The binder covers a mostly helical surface of heme oxygenase from Marivivens niveibacter, where nonpolar and aromatic side chains lie among charged ones. It is a 65-residue minibinder that meets this surface chiefly with its first and third helices. All structures and outcomes described here come from computation, and none from experiment.

Target sequence: MFDPFLNDPDSNLGWYLAAQRAGLSALFRDQKPEQALCAELVPDLIDRLDHDLQQMGRRSYAVVTPGPIDPVACDYLVLGSRLGTEVIRRKLFASAERKTVPSYFQTVSDTNLWREHCAILDQIDPTTARARTIIKDVRRGFRIFETAAQSQQD

Starting binder sequence: MDAFEKFNEKLADGADTKEEAKELVEKFLKKLKEKAKKADKDGKKKLRLLLDSYLVKYLIFFFFN

A model of the two together, with the target as the first chain:
């Protein structure tokens, strides 16, 4: 889905960032922020995306969500995506001047938060209703980002 | 460093083409499925292994399709 960005970053950077902004905003629209490890990170990421999009003269359009997402599922999606975002930074921006790298890619992935999140996951019994909700909500979160990518084209 | 962290480091440092990256992703997915099967058989099923298998499927879909 985001393959066009990886193949042609110059043409698709604005689209990629708009999709990330829309997806993060939708993921957290109905959240109780204090219940998630990523509660402070997400506003920072959105601020960085808003800065990047403003510099490019590009808008991000809101996408509709089906409702709240379990805070552990949100943490998985956001913190896991920072590990992948670091891969993208190294592939596309490692030799670029700092001022030309979008602010969204300039935060270092927080491996301490990711490892804290994994410890929480390891304490959750996978046979419980809560675990089934978390799995469902991670899949719903991926669908939110898929919708965001489709909706930000053009 | 956990398995997903190591996988991302291998992607960042090792895969120079889309085909190489896809091979790493598919190999990691196979490992996760094997670990999940063994854990389930041994009564040690973990939520983390289930979630990681979904994440890798979406990586294939999101970045290599």
């Amino acid at each position: 889905m985001f393959d066009p960005f990886l193949n042609d970053p110059d043409s698709n950077l604005g689209w990629y960032l708009a999709a990330q902004r829309a997806g993060l905003s939708a993921l957290f629209r109905d959240q109780k922020p204090e219940q998630a490890l990523c509660a402070e990170l997400v506003p920072d990421l959105i601020d960085r995306l808003d800065h990047d999009l403003q510099q490019m003269g590009r808008r991000s359009y809101a996408v509709v969500t089906p409702g709240p997402i379990d805070p552990v599922a949100c943490d998985y999606l956001v913190l896991g995506s920072r590990l992948g975002t670091e891969v993208i930074r190294r592939k596309l921006f490692a030799s670029a001047e700092r001022k030309t790298v979008p602010s969204y890619f300039q935060t270092v992935s927080d491996t301490n938060l990711w490892r804290e999140h994994c410890a929480i996951l390891d304490q959750i019994d996978p046979t419980t209703a809560r675990a089934r909700t978390i799995i469902k909500d991670v899949r719903r979160g991926f669908r939110i980002f898929e919708t965001a990518a489709q909706s930000q084209q053009d | 460093m956990d398995a997903f962290e190591k996988f991302n480091e291998k992607l960042a440092d090792g895969a120079d083409t889309k085909e190489e990256a896809k091979e790493l992703v598919e190999k990691f997915l196979k490992k996760l499925k094997e670990k999940a099967k063994k854990a389930d058989k041994d009564g040690k099923k973990k939520l983390r292994l289930l979630l990681d298998s979904y994440l890798v499927k979406y990586l294939i879909f999101f970045f290599f399709n």

Each mutant carries one or two mutations in the binder and is compared with the incumbent, the best design up to that point.

## Mutant 1: positions 2 and 54

The model suggests that glutamate in place of Asp2, with phenylalanine in place of Tyr54, leaves affinity for the target lower than before. In the incumbent, Asp2 hydrogen-bonds to target Trp114, and Tyr54 rests against target Ile135 and Arg139. The mutant has no reliable placement, so we cannot tell whether the longer acid or the missing hydroxyl is responsible.

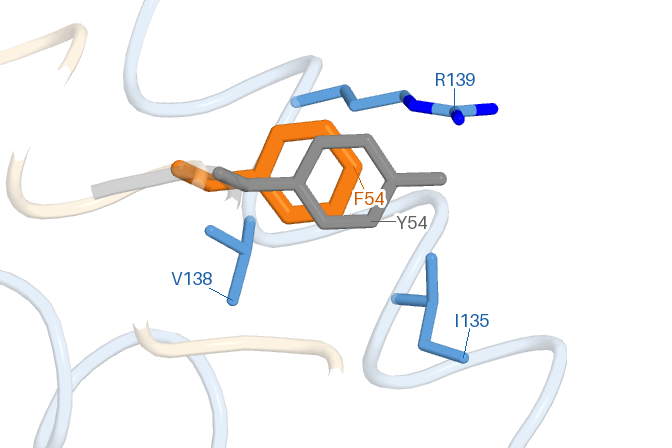
Phenylalanine in place of Tyr54 near target Ile135, Val138 and Arg139, with the old side chain gray, the new one orange and target residues blue. Each close-up shows one of several predicted models, with close polar atoms joined by dashes; the text counts only contacts that most of the models share.

## Mutant 2: positions 12 and 52

Glutamine in place of Ala12, together with tryptophan in place of Asp52, is expected to weaken binding. Ala12 sits against target Val87 and Arg90, and Asp52 hydrogen-bonds to target Tyr76. Both replacements are larger and might crowd the interface, but the mutant's position is too uncertain to show it.

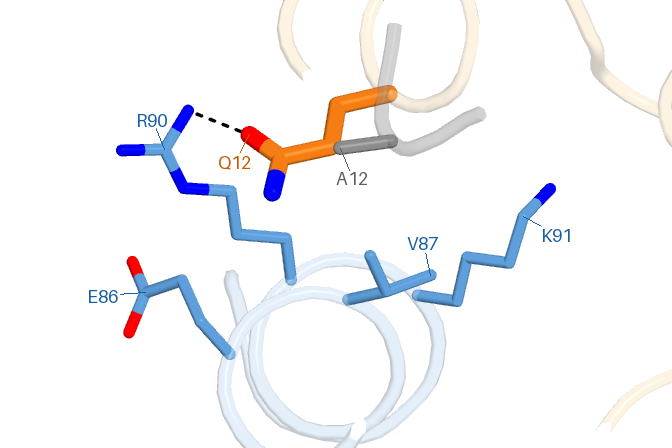
Glutamine in place of Ala12, with target Glu86, Val87, Arg90 and Lys91.

## Mutant 3: position 1

Here is the call for tryptophan in place of Met1: predicted binding is sharply down. The binder's first residue only grazes target Arg115, and the mutant finds no dependable pose. A rigid indole may be hard to accommodate here, though so light a contact does not explain so large a loss.

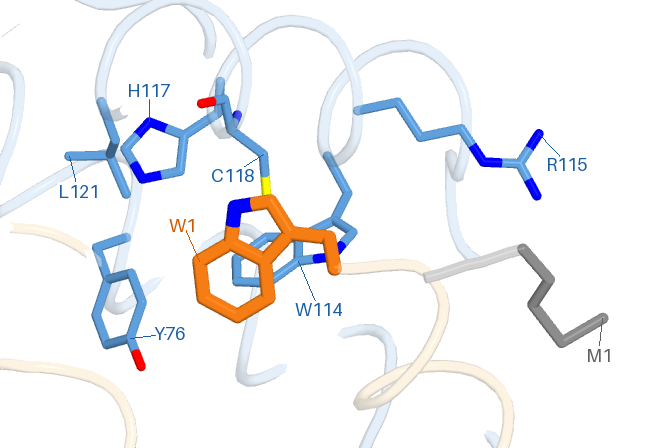
Tryptophan in place of Met1, laid onto the earlier design's pose near target Trp114, Arg115 and Cys118.

## Mutant 4: positions 62 and 63

On this prediction, isoleucine in place of Phe62 and tryptophan in place of Phe63 would make binding no different. Phe62 makes backbone hydrogen bonds with target Met1, Phe2 and Asp3, whereas Ile62 merely brushes Asp3. Position 63 trades target Phe2 and Leu6 for Ile88. The new packing may offset the losses, or this end of the third helix may simply be adaptable.

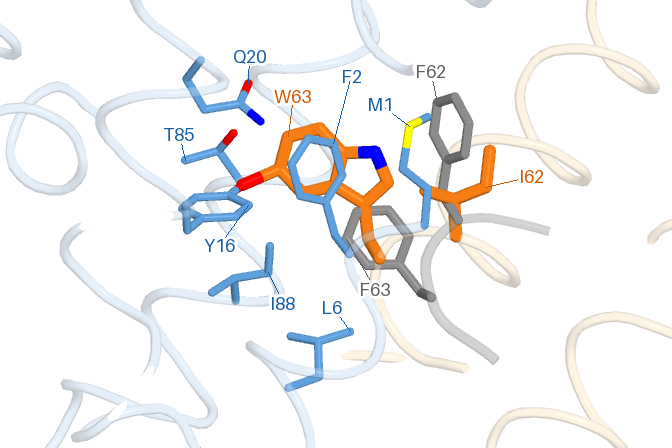
Isoleucine and tryptophan in place of Phe62 and Phe63, with target Met1, Phe2, Leu6 and Ile88.

## Mutant 5: positions 2 and 62

Here leucine in place of Asp2 is examined with asparagine in place of Phe62. Modelled binding is greatly diminished. Leucine's side chain cannot hydrogen-bond to target Trp114, and polar asparagine is a poor substitute for a ring lying against target Met1 and Phe142. Either could matter, and no trustworthy pose emerges.

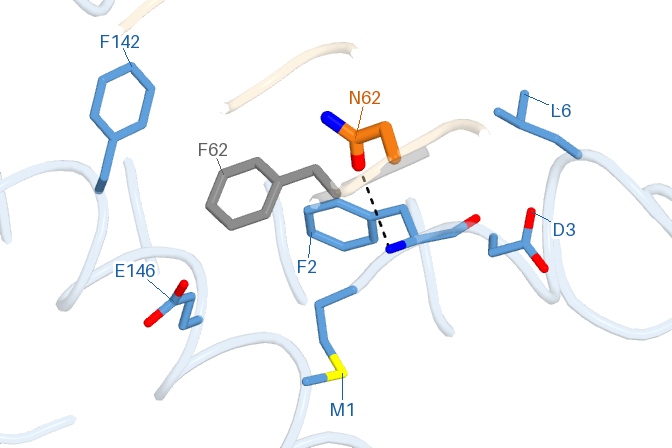
Asparagine in place of Phe62, with target Met1, Phe2, Asp3 and Phe142.

## Mutant 6: position 55

When threonine is introduced in place of the incumbent's Leu55, predicted binding holds steady. Threonine keeps the third helix in contact with target Tyr76 and Phe142 and adds a hydrogen bond to Tyr76, while binder Phe62 reaches target Glu146. These gains perhaps balance the smaller nonpolar surface.

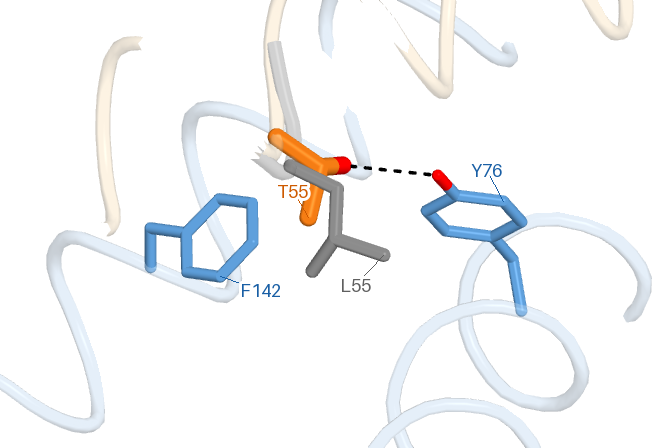
Threonine in place of Leu55, with target Tyr76 and Phe142.

## Mutant 7: position 11

The model suggests that glutamine in place of Leu11 lowers affinity. Leu11, in the first helix, lies against target Val87, and its backbone hydrogen-bonds to target Lys91. The mutant cannot be placed with confidence, but a likely reason for the loss is that an amide sheds water to meet valine and gets no polar partner in return.

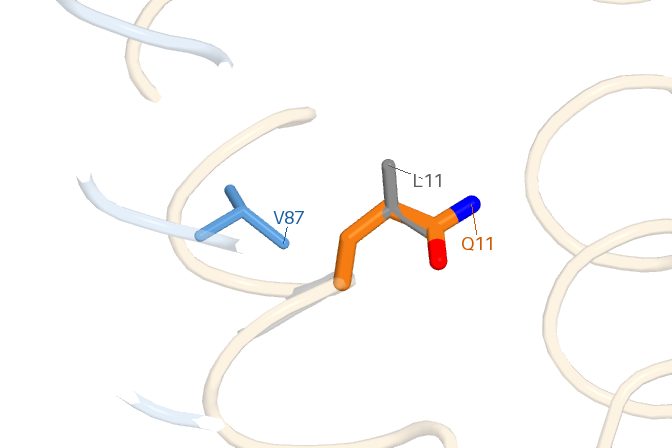
Glutamine in place of Leu11, beside target Val87.

## Mutant 8: positions 33 and 47

Glutamate in place of Lys33, with isoleucine in place of Leu47, is expected to improve binding. Position 33 has no lasting target contact in either form. Ile47, early in the third helix, keeps target Leu121, Ile124 and Ile135, gives up Ala131 and Ile134, and gains Pro126. Binder Phe62 also meets target Glu146.

Isoleucine's branching may suit this nonpolar patch, but the charge reversal could act indirectly, so the credit belongs to the pair. Both mutations pass into the new incumbent.

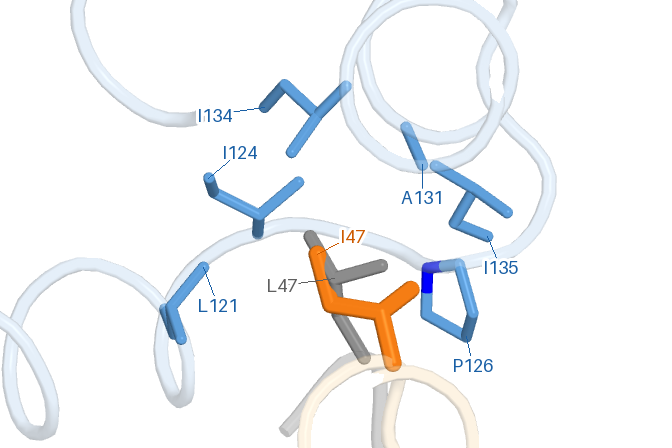
Isoleucine in place of Leu47, among target Leu121, Ile124, Pro126 and Ile135.

## Mutant 9: positions 50 and 61

For proline in place of Leu50 and tyrosine in place of Phe61, the computed call is that binding is far down. Leu50 leans on target Ile135, and Phe61 only skims target Met1. Proline lacks the amide hydrogen a helix needs, so it may distort the third helix. With two mutations and no credible pose, that remains an inference.

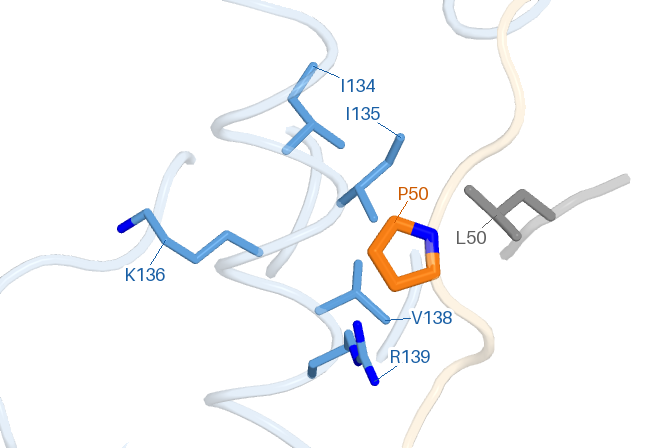
Proline in place of Leu50, laid onto the earlier design's pose near target Ile135, Val138 and Arg139.

## Mutant 10: position 52

On this prediction, histidine in place of Asp52 would make binding much stronger. Histidine preserves both the backbone and side-chain hydrogen bonds to target Tyr76, and now also packs against Tyr76 and Trp114. Binder Asp2 settles against target Trp114 and Cys118, and binder Phe4 against target Gly80, although binder Glu5 loses its packing with target Arg115.

An imidazole ring seems well matched to this aromatic site, since it adds flat contact surface while still hydrogen bonding. It probably also costs less to bury than a carboxylate. This mutant becomes the incumbent.

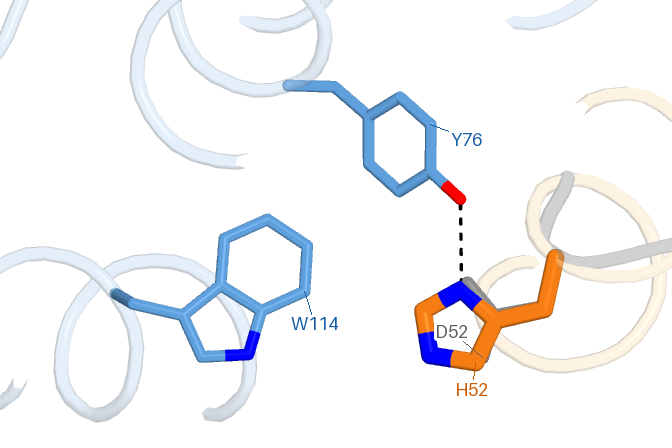
Histidine in place of Asp52, with target Tyr76 and Trp114.

## Mutant 11: positions 48 and 54

Here glutamate in place of Arg48 is examined with proline in place of Tyr54. Predicted binding is severely diminished. Arg48 forms a salt bridge with target Asp122, whereas Glu48 sets a like charge beside it and loses target Cys118. Pro54 abandons target Ile135 and Arg139 for Phe142. Charge repulsion and a disturbed helix are both plausible causes, and this mutant cannot separate them.

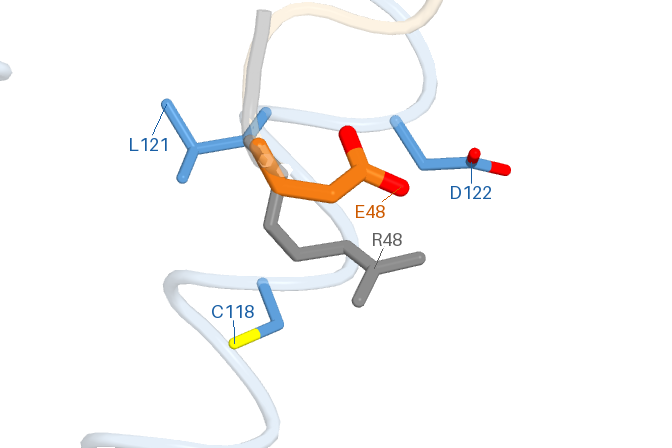
Glutamate in place of Arg48, with target Cys118, Leu121 and Asp122.

## Mutant 12: position 50

When aspartate goes in place of Leu50, modelled binding stays about level. The packing against target Ile135 dwindles to a light touch, which suggests that this side chain contributes little. In mutant 9, then, the loss of leucine's contact is a less likely culprit than proline's backbone or the accompanying tyrosine.

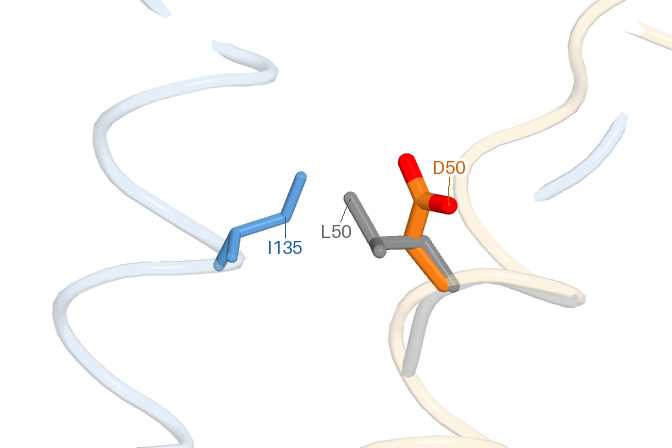
Aspartate in place of Leu50, beside target Ile135.

## Mutant 13: position 2

The model suggests that tyrosine in place of Asp2 leaves affinity lower than before. The ring lies against target Arg115, giving up the hydrogen bond to Trp114 and the packing with Trp114 and Cys118. Contacts along the binder's first helix shift too, with Phe4 leaving target Gly80. Aspartate's short, polar side chain appears to fit best, consistent with the double mutants carrying glutamate or leucine here.

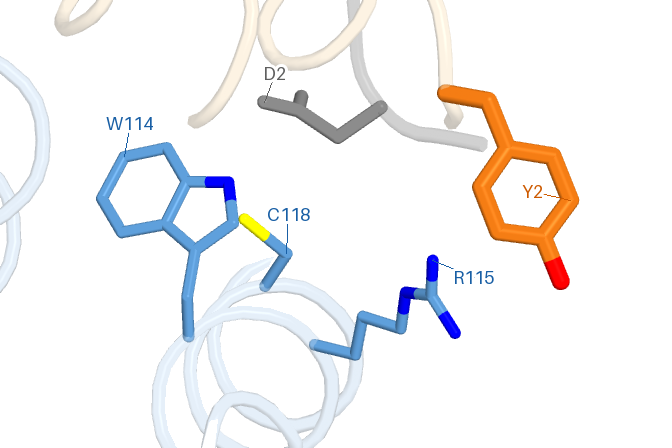
Tyrosine in place of Asp2, with target Trp114, Arg115 and Cys118.

## Mutant 14: position 62

Leucine in place of Phe62 is expected to leave binding as is. It retains the backbone hydrogen bonds to the target's first three residues and the packing with target Met1 and Phe2. Contact with target Glu146 is lost, while binder Tyr58 gains a hydrogen bond to the backbone of target Phe142. An aromatic ring seems unnecessary at position 62.

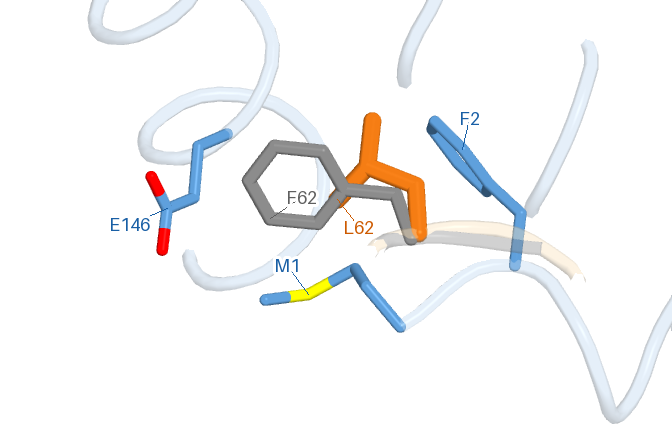
Leucine in place of Phe62, with target Met1, Phe2 and Glu146.

## Mutant 15: positions 18 and 62

Here is the call for proline in place of Lys18 and methionine in place of Phe62: predicted binding is up. Lys18, near the start of the second helix, has a salt bridge to target Asp3 and a hydrogen bond to Asn7, which proline exchanges for packing on target Leu6. Met62 keeps phenylalanine's contacts. Binder Phe61 gains target Glu146, and binder Asp13 loses its salt bridge to target Arg90.

Proline is readily accommodated in a helix's first turn, and flexible methionine may mold itself to the target. Neither is tested alone, and both are carried into the new incumbent.

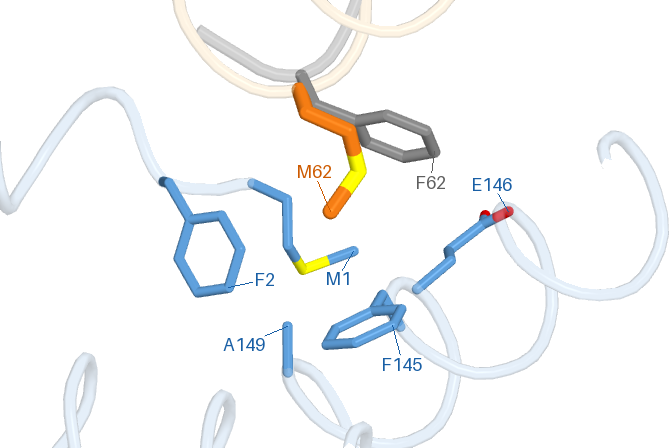
Methionine in place of Phe62, with target Met1, Phe2, Phe145 and Glu146.

## Mutant 16: position 51

On this prediction, lysine in place of Leu51 would make binding far weaker. Leu51 nestles among target Tyr76, Leu121, Ile135 and Val138, and the mutant has no convincing pose. Burying a positive charge there, with no acid to pair with, is probably too costly.

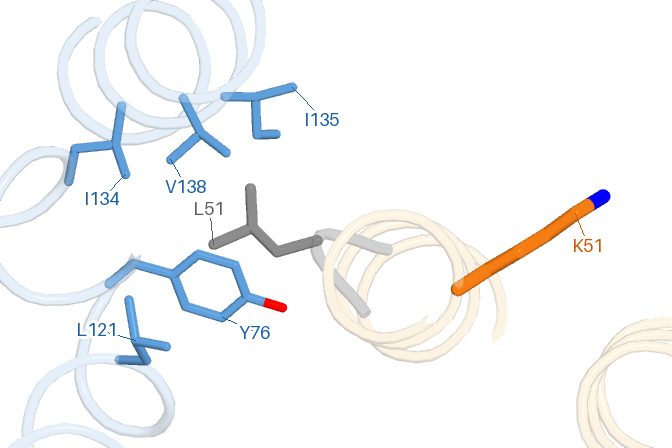
Lysine in place of Leu51, laid onto the earlier design's pose among target Tyr76, Leu121, Ile135 and Val138.

## Mutant 17: positions 15 and 61

Here glycine in place of Ala15 is examined with isoleucine in place of Phe61. Computed binding is essentially unaffected. Position 15 loses its backbone hydrogen bond to target Lys91, but the binder's loop seems to compensate: Gly14 takes over that bond and Asp16 adds a salt bridge to Lys91. Ile61 leaves target Glu146 and only grazes Met1. The incumbent stands.

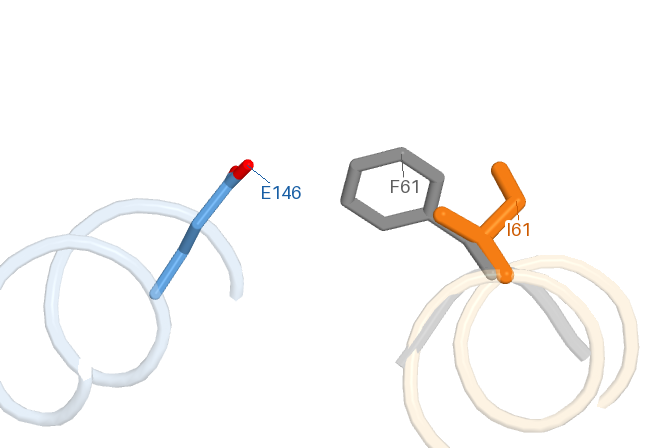
Isoleucine in place of Phe61, beside target Glu146.

## What the target wants from a binder

The best design is mutant 15, which carries Pro18, Glu33, Ile47, His52 and Met62. It is predicted to bind far better than the starting design, with a confidently modelled interface.

Final binder sequence: MDAFEKFNEKLADGADTPEEAKELVEKFLKKLEEKAKKADKDGKKKIRLLLHSYLVKYLIFMFFN

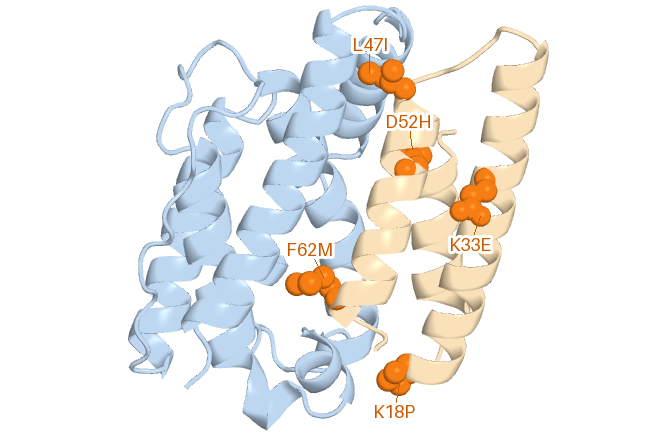
The whole final complex, with the target pale blue, the binder pale orange and side chains that differ from the start as orange spheres.

The predictions favor a third helix with nonpolar side chains at binder positions 47 and 51, facing target Leu121 and Ile135. They favor histidine at 52, the only single mutation with a predicted gain, to hydrogen-bond with target Tyr76 and pack against it and Trp114. Arg48 opposite target Asp122 and Tyr54 against target Ile135 and Arg139 look worth keeping, though that evidence comes from double mutants.

Toward the binder's amino terminus, they favor aspartate at 2 beside target Trp114 and leucine at 11 against target Val87. Position 62 accepts several nonpolar side chains near the target's first residues, and positions 50 and 55 tolerate aspartate and threonine, respectively.

They disfavor bulky aromatics at binder positions 1 and 2, glutamine at 11 and a buried charge at 51. Less certainly, they also warn against an acid facing target Asp122 and proline within the third helix.